A phenylalanine on a β-strand, with a proline and a tyrosine close by, marks this site on the low-specificity L-threonine aldolase of Cytobacillus firmus. The target sequence may be a single domain of that enzyme, and the binder is an antibody Fv. All structures and binding effects described here are predictions, and none has been measured.

Target: MRERLAEDHENAQYLAQQLGQIKGIEIVNQVDTNIIVADVKNLKMNSSEFVEKLRAEGVLSGTFGPSYVRFVTHYDVNRSQLEHAITAIQKTADQII

Starting design: VH: QVQLVQSGAEVKKPGSSVKVSCKASGGLIRLGVLSWVRQAPGQGLEWMGWIIPMIDTTNYAQKFQGRVIITADESSNTAYMELNSLKSEDTAVYYCAKEQQDDYFDDEDYDPRALTIWGQGTMVTVSS VL: DIVLTQTPLSLPVSLGDQASISCRSSQSLLDSAGNTYLHWYLQKPGQSPKLLIYKVSNRASGVPDRFSGSGSGTDFTLKISRVEAEDLGVYFCSQANPDFEYTFGAGTKLELK

Numbering is sequential along each chain, without an antibody scheme. At the start, heavy V33 and I52 lie against that phenylalanine, target F64, while CDR-H2 also covers target V28, N29, I35, V37, P66 and Y68. CDR-H3 reaches target L60, T63 and V72, and CDR-L1 meets the helix bearing target S48, E49 and E52. Each trial edits the best design so far, called the parent, and is judged against it.

What heavy E108->Q produces in the first trial is essentially unaltered predicted binding. This CDR-H3 glutamate rests against target L60, whereas the glutamine finds no lasting partner. Neither the charge nor that contact seems to count for much, and the parent stays.

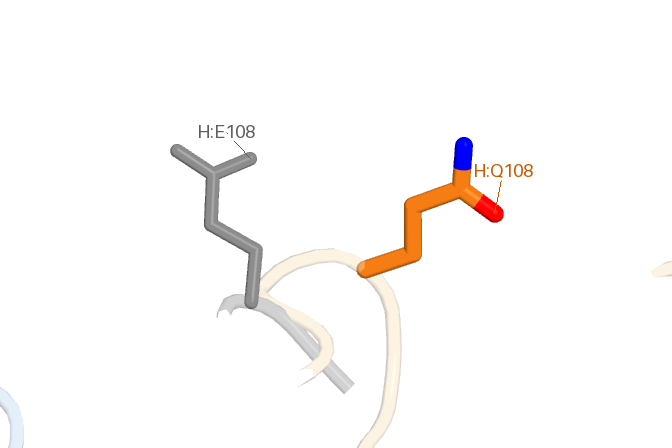
Heavy E108->Q, with no target residue near enough to draw; close-ups show the old side chain in gray, the new one in orange and target residues in blue. Throughout, dashed lines are the polar contacts of just the one model drawn; only those that persist from model to model count as bonds in the text.

Predicted affinity following heavy I52->L is maintained. In CDR-H2, isoleucine touches target F64 and Y68, and leucine keeps only F64. Light A33 picks up target S48, while other contacts with target Y68, P66 and N46 lapse. Either aliphatic shape appears adequate beside the phenyl ring, and the edit is not kept.

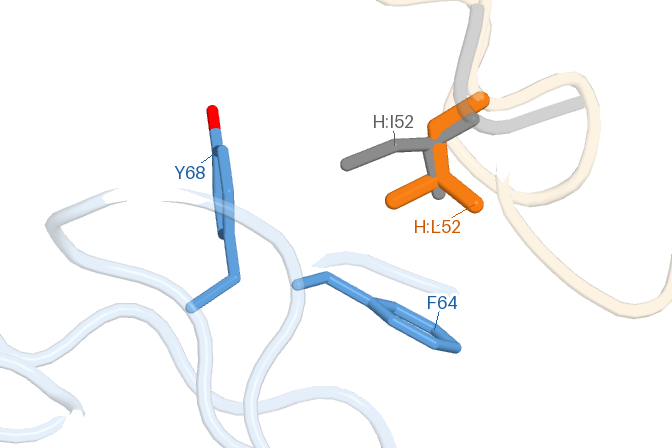
Heavy I52->L with target F64 and Y68.

For the light S32->Y variant, the computed strength of binding persists. The CDR-L1 serine both touches and hydrogen-bonds to target E49, and tyrosine retains the touch without the bond. That bond may be worth little, or the larger ring may make up for it. Serine remains.

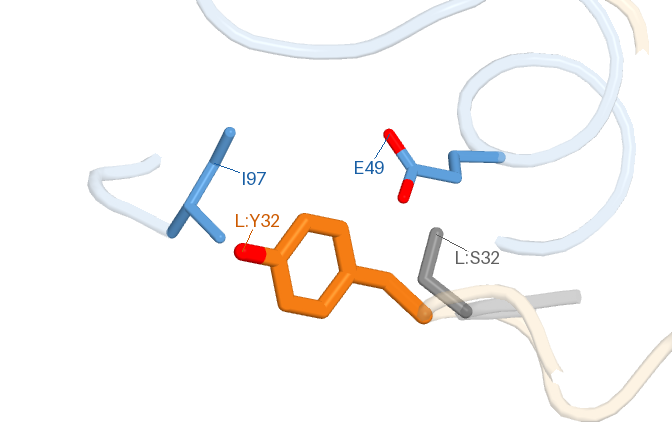
Light S32->Y with target E49 and I97.

Heavy I55->E produces much weaker predicted binding. The CDR-H2 isoleucine nestles among target V28, N29, V37 and Y68, and with glutamate the complex cannot be placed reliably. A likely reason is the cost of stripping water from a carboxylate on a largely nonpolar patch. The edit is dropped.

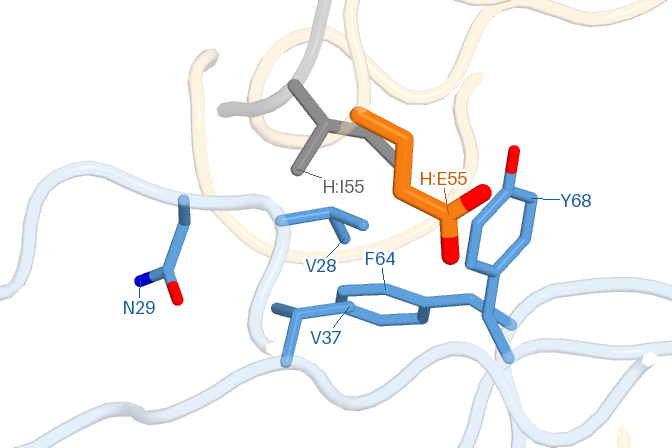
Heavy I55->E, laid onto the parent's pose, with target V28, N29, V37, F64 and Y68.

Modelled affinity after heavy G32->N holds level. This CDR-H1 position only grazes target F64, whether as glycine or as asparagine. The added amide finds no evident use, so the parent is unchanged.

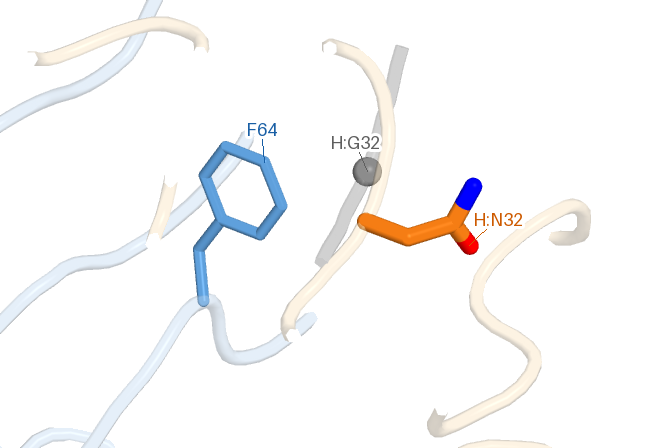
Heavy G32->N with target F64.

For the light F100->W variant, predicted binding grows stronger. The CDR-L3 phenylalanine has no steady hold on the target, but tryptophan lies along target T63, F64, G65 and P66 and hydrogen-bonds to the G65 backbone. An indole offers a broader face and an NH donor, which plausibly suit a stretch where glycine leaves the main chain accessible. The pose shifts: heavy R113 and light A33 gain target S48, while heavy I52 and T57 leave target Y68 and heavy Y104 leaves target V72. This variant becomes the parent.

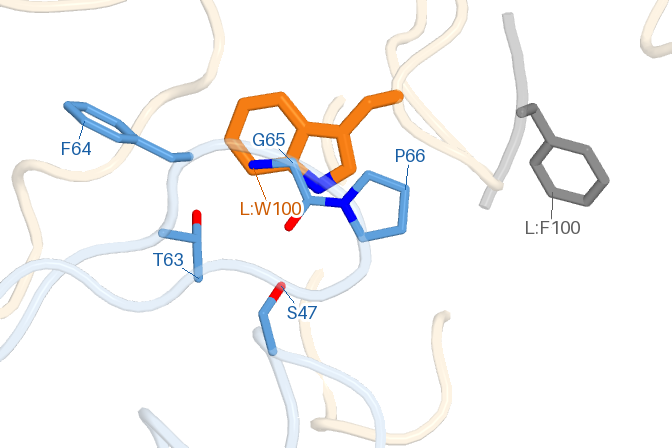
Light F100->W with target S47, T63, F64, G65 and P66.

What heavy G32->N produces on this new parent is unaltered computed binding. Glycine and asparagine both just brush target F64 and R70. With no firmer contact to show for the side chain, glycine stays.

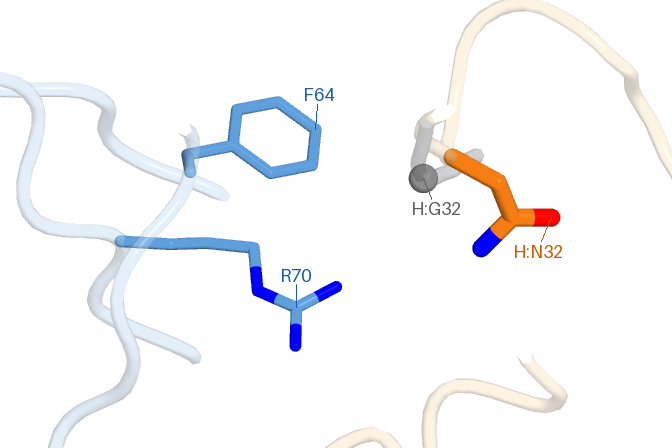
Heavy G32->N with target F64 and R70.

Predicted affinity following heavy R113->E decreases sharply. The CDR-H3 arginine donates a hydrogen bond to target S48, and the glutamate variant yields no trustworthy model of the complex. Reversing the charge removes that donor and adds an acid to an already acidic loop, near a target helix carrying E49 and E52. Either effect could be responsible, and the parent keeps its arginine.

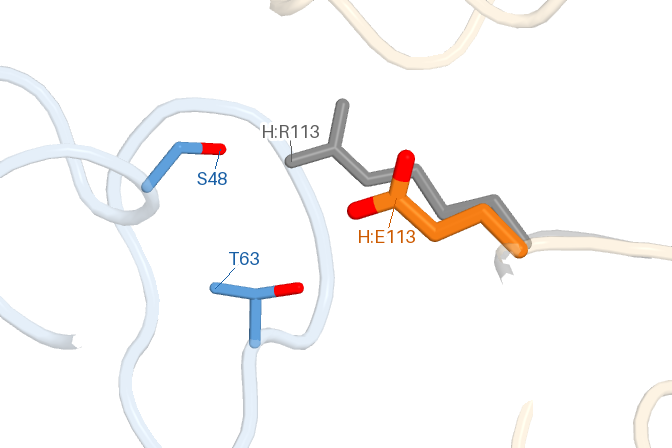
Heavy R113->E, laid onto the parent's pose, with target S48 and T63.

For the light W100->Q variant, the modelled strength of binding shrinks. Glutamine keeps neither the tryptophan's packing along target T63 to P66 nor its backbone bond. Heavy R113 also loses target S48, though heavy T57 and light P98 regain target Y68 and P66. Since phenylalanine offers a ring, glutamine offers a donor and neither engages, the indole's size and shape probably matter. Tryptophan is retained.

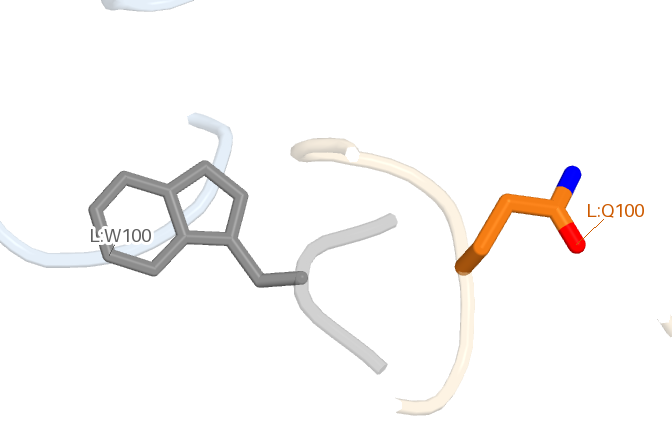
Light W100->Q, with no target residue close enough to draw.

Heavy I55->Y leads to far weaker predicted binding. Where isoleucine fits against target V28, N29, V37 and Y68, tyrosine leaves the binder without a dependable placement. Tyrosine has ample nonpolar surface, so its long, rigid ring and hydroxyl presumably fit this space badly. The edit is discarded.

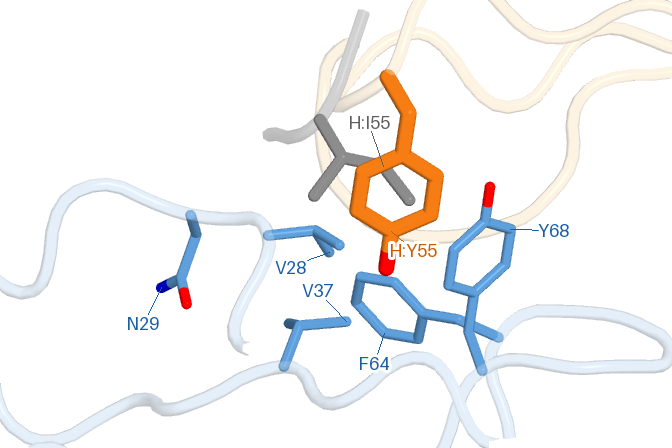
Heavy I55->Y with target V28, N29, V37, F64 and Y68.

Computed affinity with heavy D109->L is maintained. Neither residue at this CDR-H3 position settles against the target, although heavy M54 gains contact with target F64. A hydrophobic side chain seems to add little where it has nothing to cover, and the parent stands.

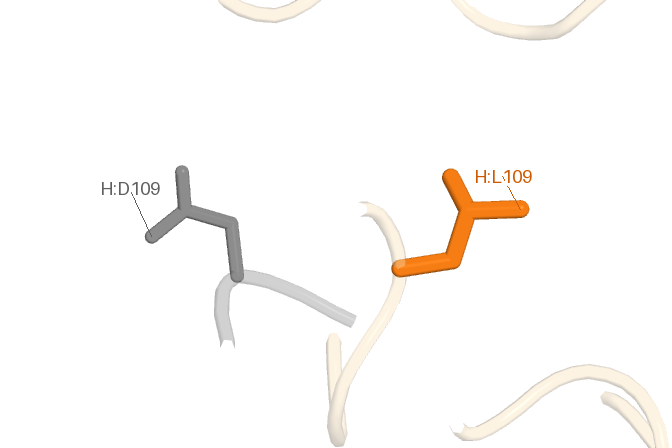
Heavy D109->L, with no target residue within drawing range.

For the light D31->Q variant, predicted binding weakens. The CDR-L1 aspartate only skims target S48, and glutamine loses even that, while nearby light A33 comes away from target S48 and E49. The short carboxylate may help hold the loop against the helix, which would explain an effect larger than its own contact suggests. Aspartate stays.

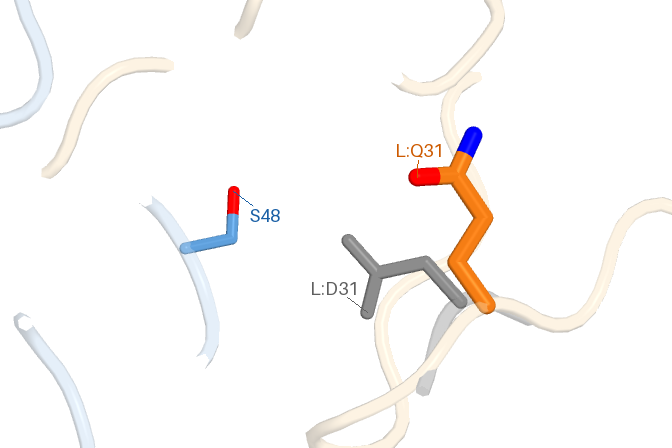
Light D31->Q with target S48.

What heavy I55->Q produces is weaker modelled binding. Glutamine keeps target Y68 but gives up V28, N29 and V37, hydrogen-bonding instead to target D39 and S67. The pose moves, with heavy M54 trading target I35 for V28, and heavy W50 and I52 gaining target P66 and Y68. These gains apparently do not repay the lost packing. Together with glutamate and tyrosine, this suggests that the patch prefers a compact aliphatic residue, and isoleucine remains.

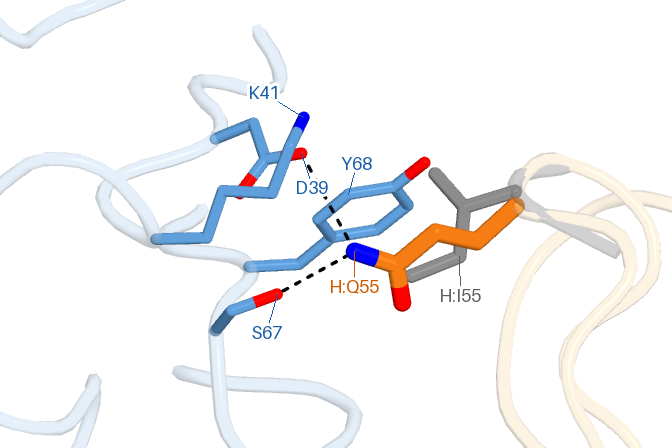
Heavy I55->Q with target D39, K41, S67 and Y68.

Predicted affinity following heavy F105->I is about the same. In CDR-H3, phenylalanine leans on target L60, S61 and V72, whereas isoleucine meets S61 and R70. This part of the site seems to accept either hydrophobic shape, and the edit is not carried forward.

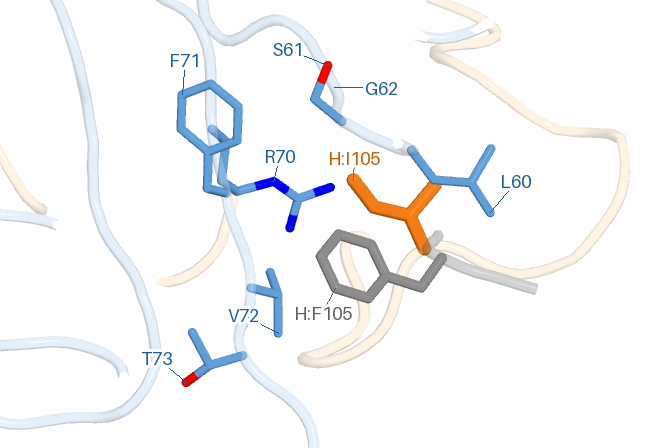
Heavy F105->I with target L60, S61, R70 and V72 among the residues drawn.

For the heavy A114->V variant, the computed strength of binding grows. Neither alanine nor valine at this CDR-H3 position has a stable target contact, but the pose shifts. Heavy Y110 now rests on target R70 and heavy W50 on target P66, while heavy D111 loses its hydrogen bond to target T63. The effect appears indirect, perhaps because the branched side chain adjusts how the loop sits. This variant becomes the parent.

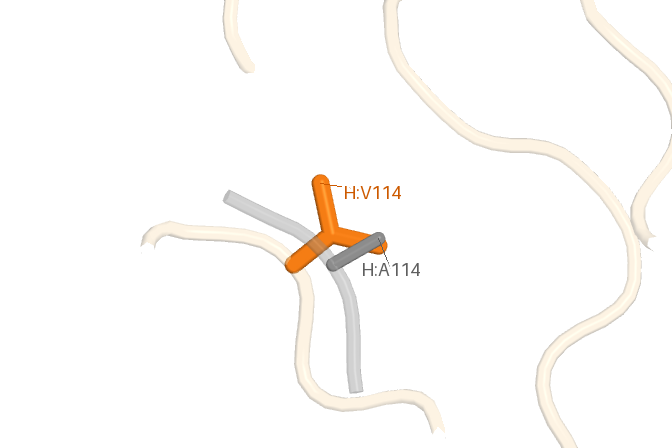
Heavy A114->V, with no target residue near enough to show.

Heavy D111->N produces weaker predicted binding. The aspartate has no steady target contact in this parent, and asparagine merely grazes target T63, so the contacts do not explain the loss. The charge may help organize CDR-H3, and aspartate is kept.

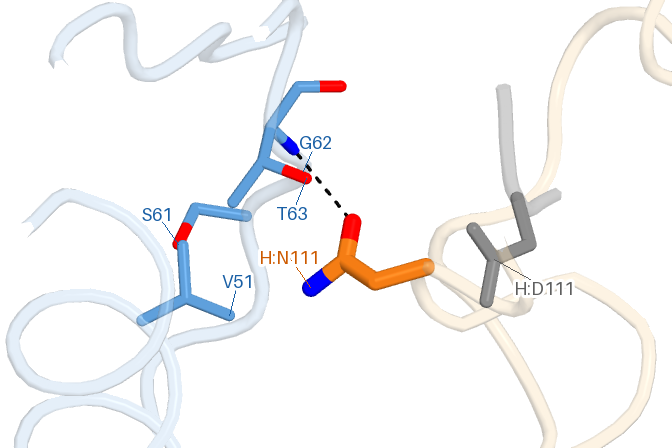
Heavy D111->N with target V51, S61, G62 and T63.

Modelled affinity following light A96->I decreases. Neither residue engages the target from this CDR-L3 position, yet the pose changes and undoes the contacts of heavy W50 with target P66 and heavy Y110 with target R70. Hydrogen bonds return from heavy D111 to target T63 and from light W100 to the target G65 backbone, without making up the difference. The extra bulk may displace the surrounding loops, and alanine stays.

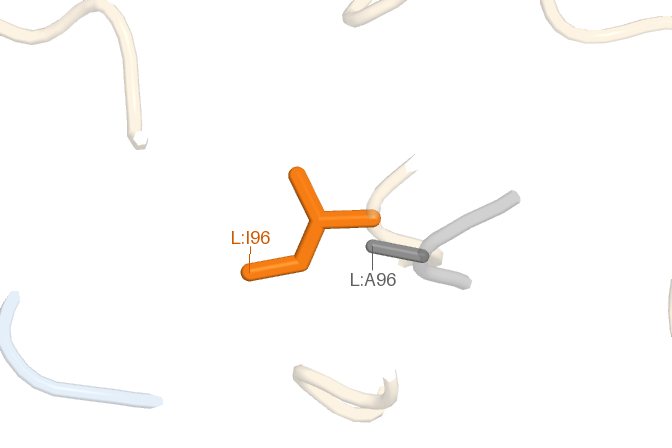
Light A96->I, with no target residue close enough to appear.

For the heavy G32->N variant of the present parent, predicted binding weakens. Glycine grazes target F64, asparagine grazes F64 and R70, and light W100 loses its contact with F64. Since the same edit is neutral on earlier parents, the shifted pose may leave less room here, though such faint contacts cannot settle the cause. Glycine is retained.

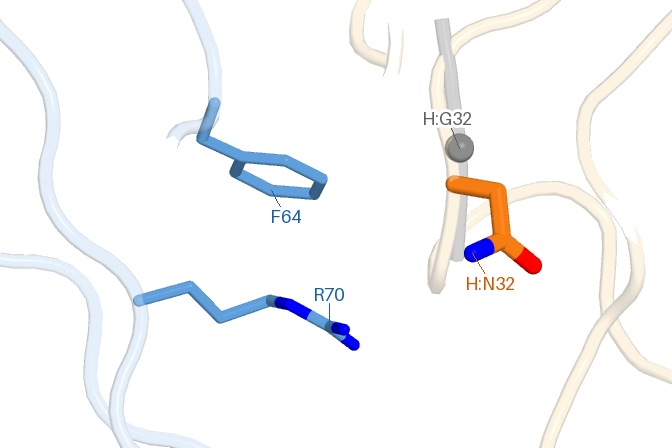
Heavy G32->N with target F64 and R70.

The best design overall carries light F100->W/heavy A114->V. It is predicted to bind far better than the starting design, with moderate confidence in the modelled interface.

Final design: VH: QVQLVQSGAEVKKPGSSVKVSCKASGGLIRLGVLSWVRQAPGQGLEWMGWIIPMIDTTNYAQKFQGRVIITADESSNTAYMELNSLKSEDTAVYYCAKEQQDDYFDDEDYDPRVLTIWGQGTMVTVSS VL: DIVLTQTPLSLPVSLGDQASISCRSSQSLLDSAGNTYLHWYLQKPGQSPKLLIYKVSNRASGVPDRFSGSGSGTDFTLKISRVEAEDLGVYFCSQANPDWEYTFGAGTKLELK

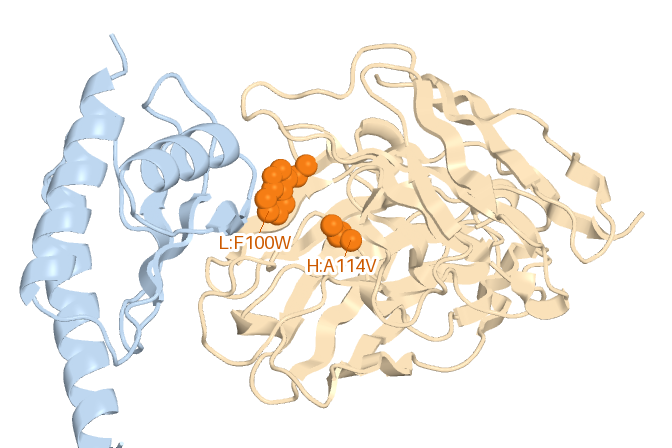
The final complex, with the target in pale blue, the binder in pale orange and the side chains that differ from the start as orange spheres.

The predictions favor a binder that surrounds target F64 and the adjoining stretch with well-fitted nonpolar surface. Heavy V33, I52, M54 and Y110 gather around the ring, heavy W50 covers target P66, and light W100 lies along target T63 to P66. Tryptophan does better there than phenylalanine or glutamine, and it keeps its packing in the final model even without the backbone hydrogen bond. The patch of target V28, N29, V37 and Y68 favors a compact aliphatic side chain at heavy 55, where isoleucine beats the acid, amide and aromatic ring tried.

Near the target helix, the models prefer arginine at heavy 113, bonded to target S48, and aspartate at light 31. Residues without steady target contact matter too: valine at heavy 114, aspartate at heavy 111 and alanine at light 96 are favored, probably for their effect on the loops. Heavy 52, 105, 108 and 109 and light 32 tolerate the substitutions tried, without predicted gain. The changes to avoid are charge reversal at heavy 113, polar or bulky replacements at heavy 55, added bulk at light 96 or, in the final design, heavy 32, and giving up fitted packing for the sake of extra hydrogen bonds.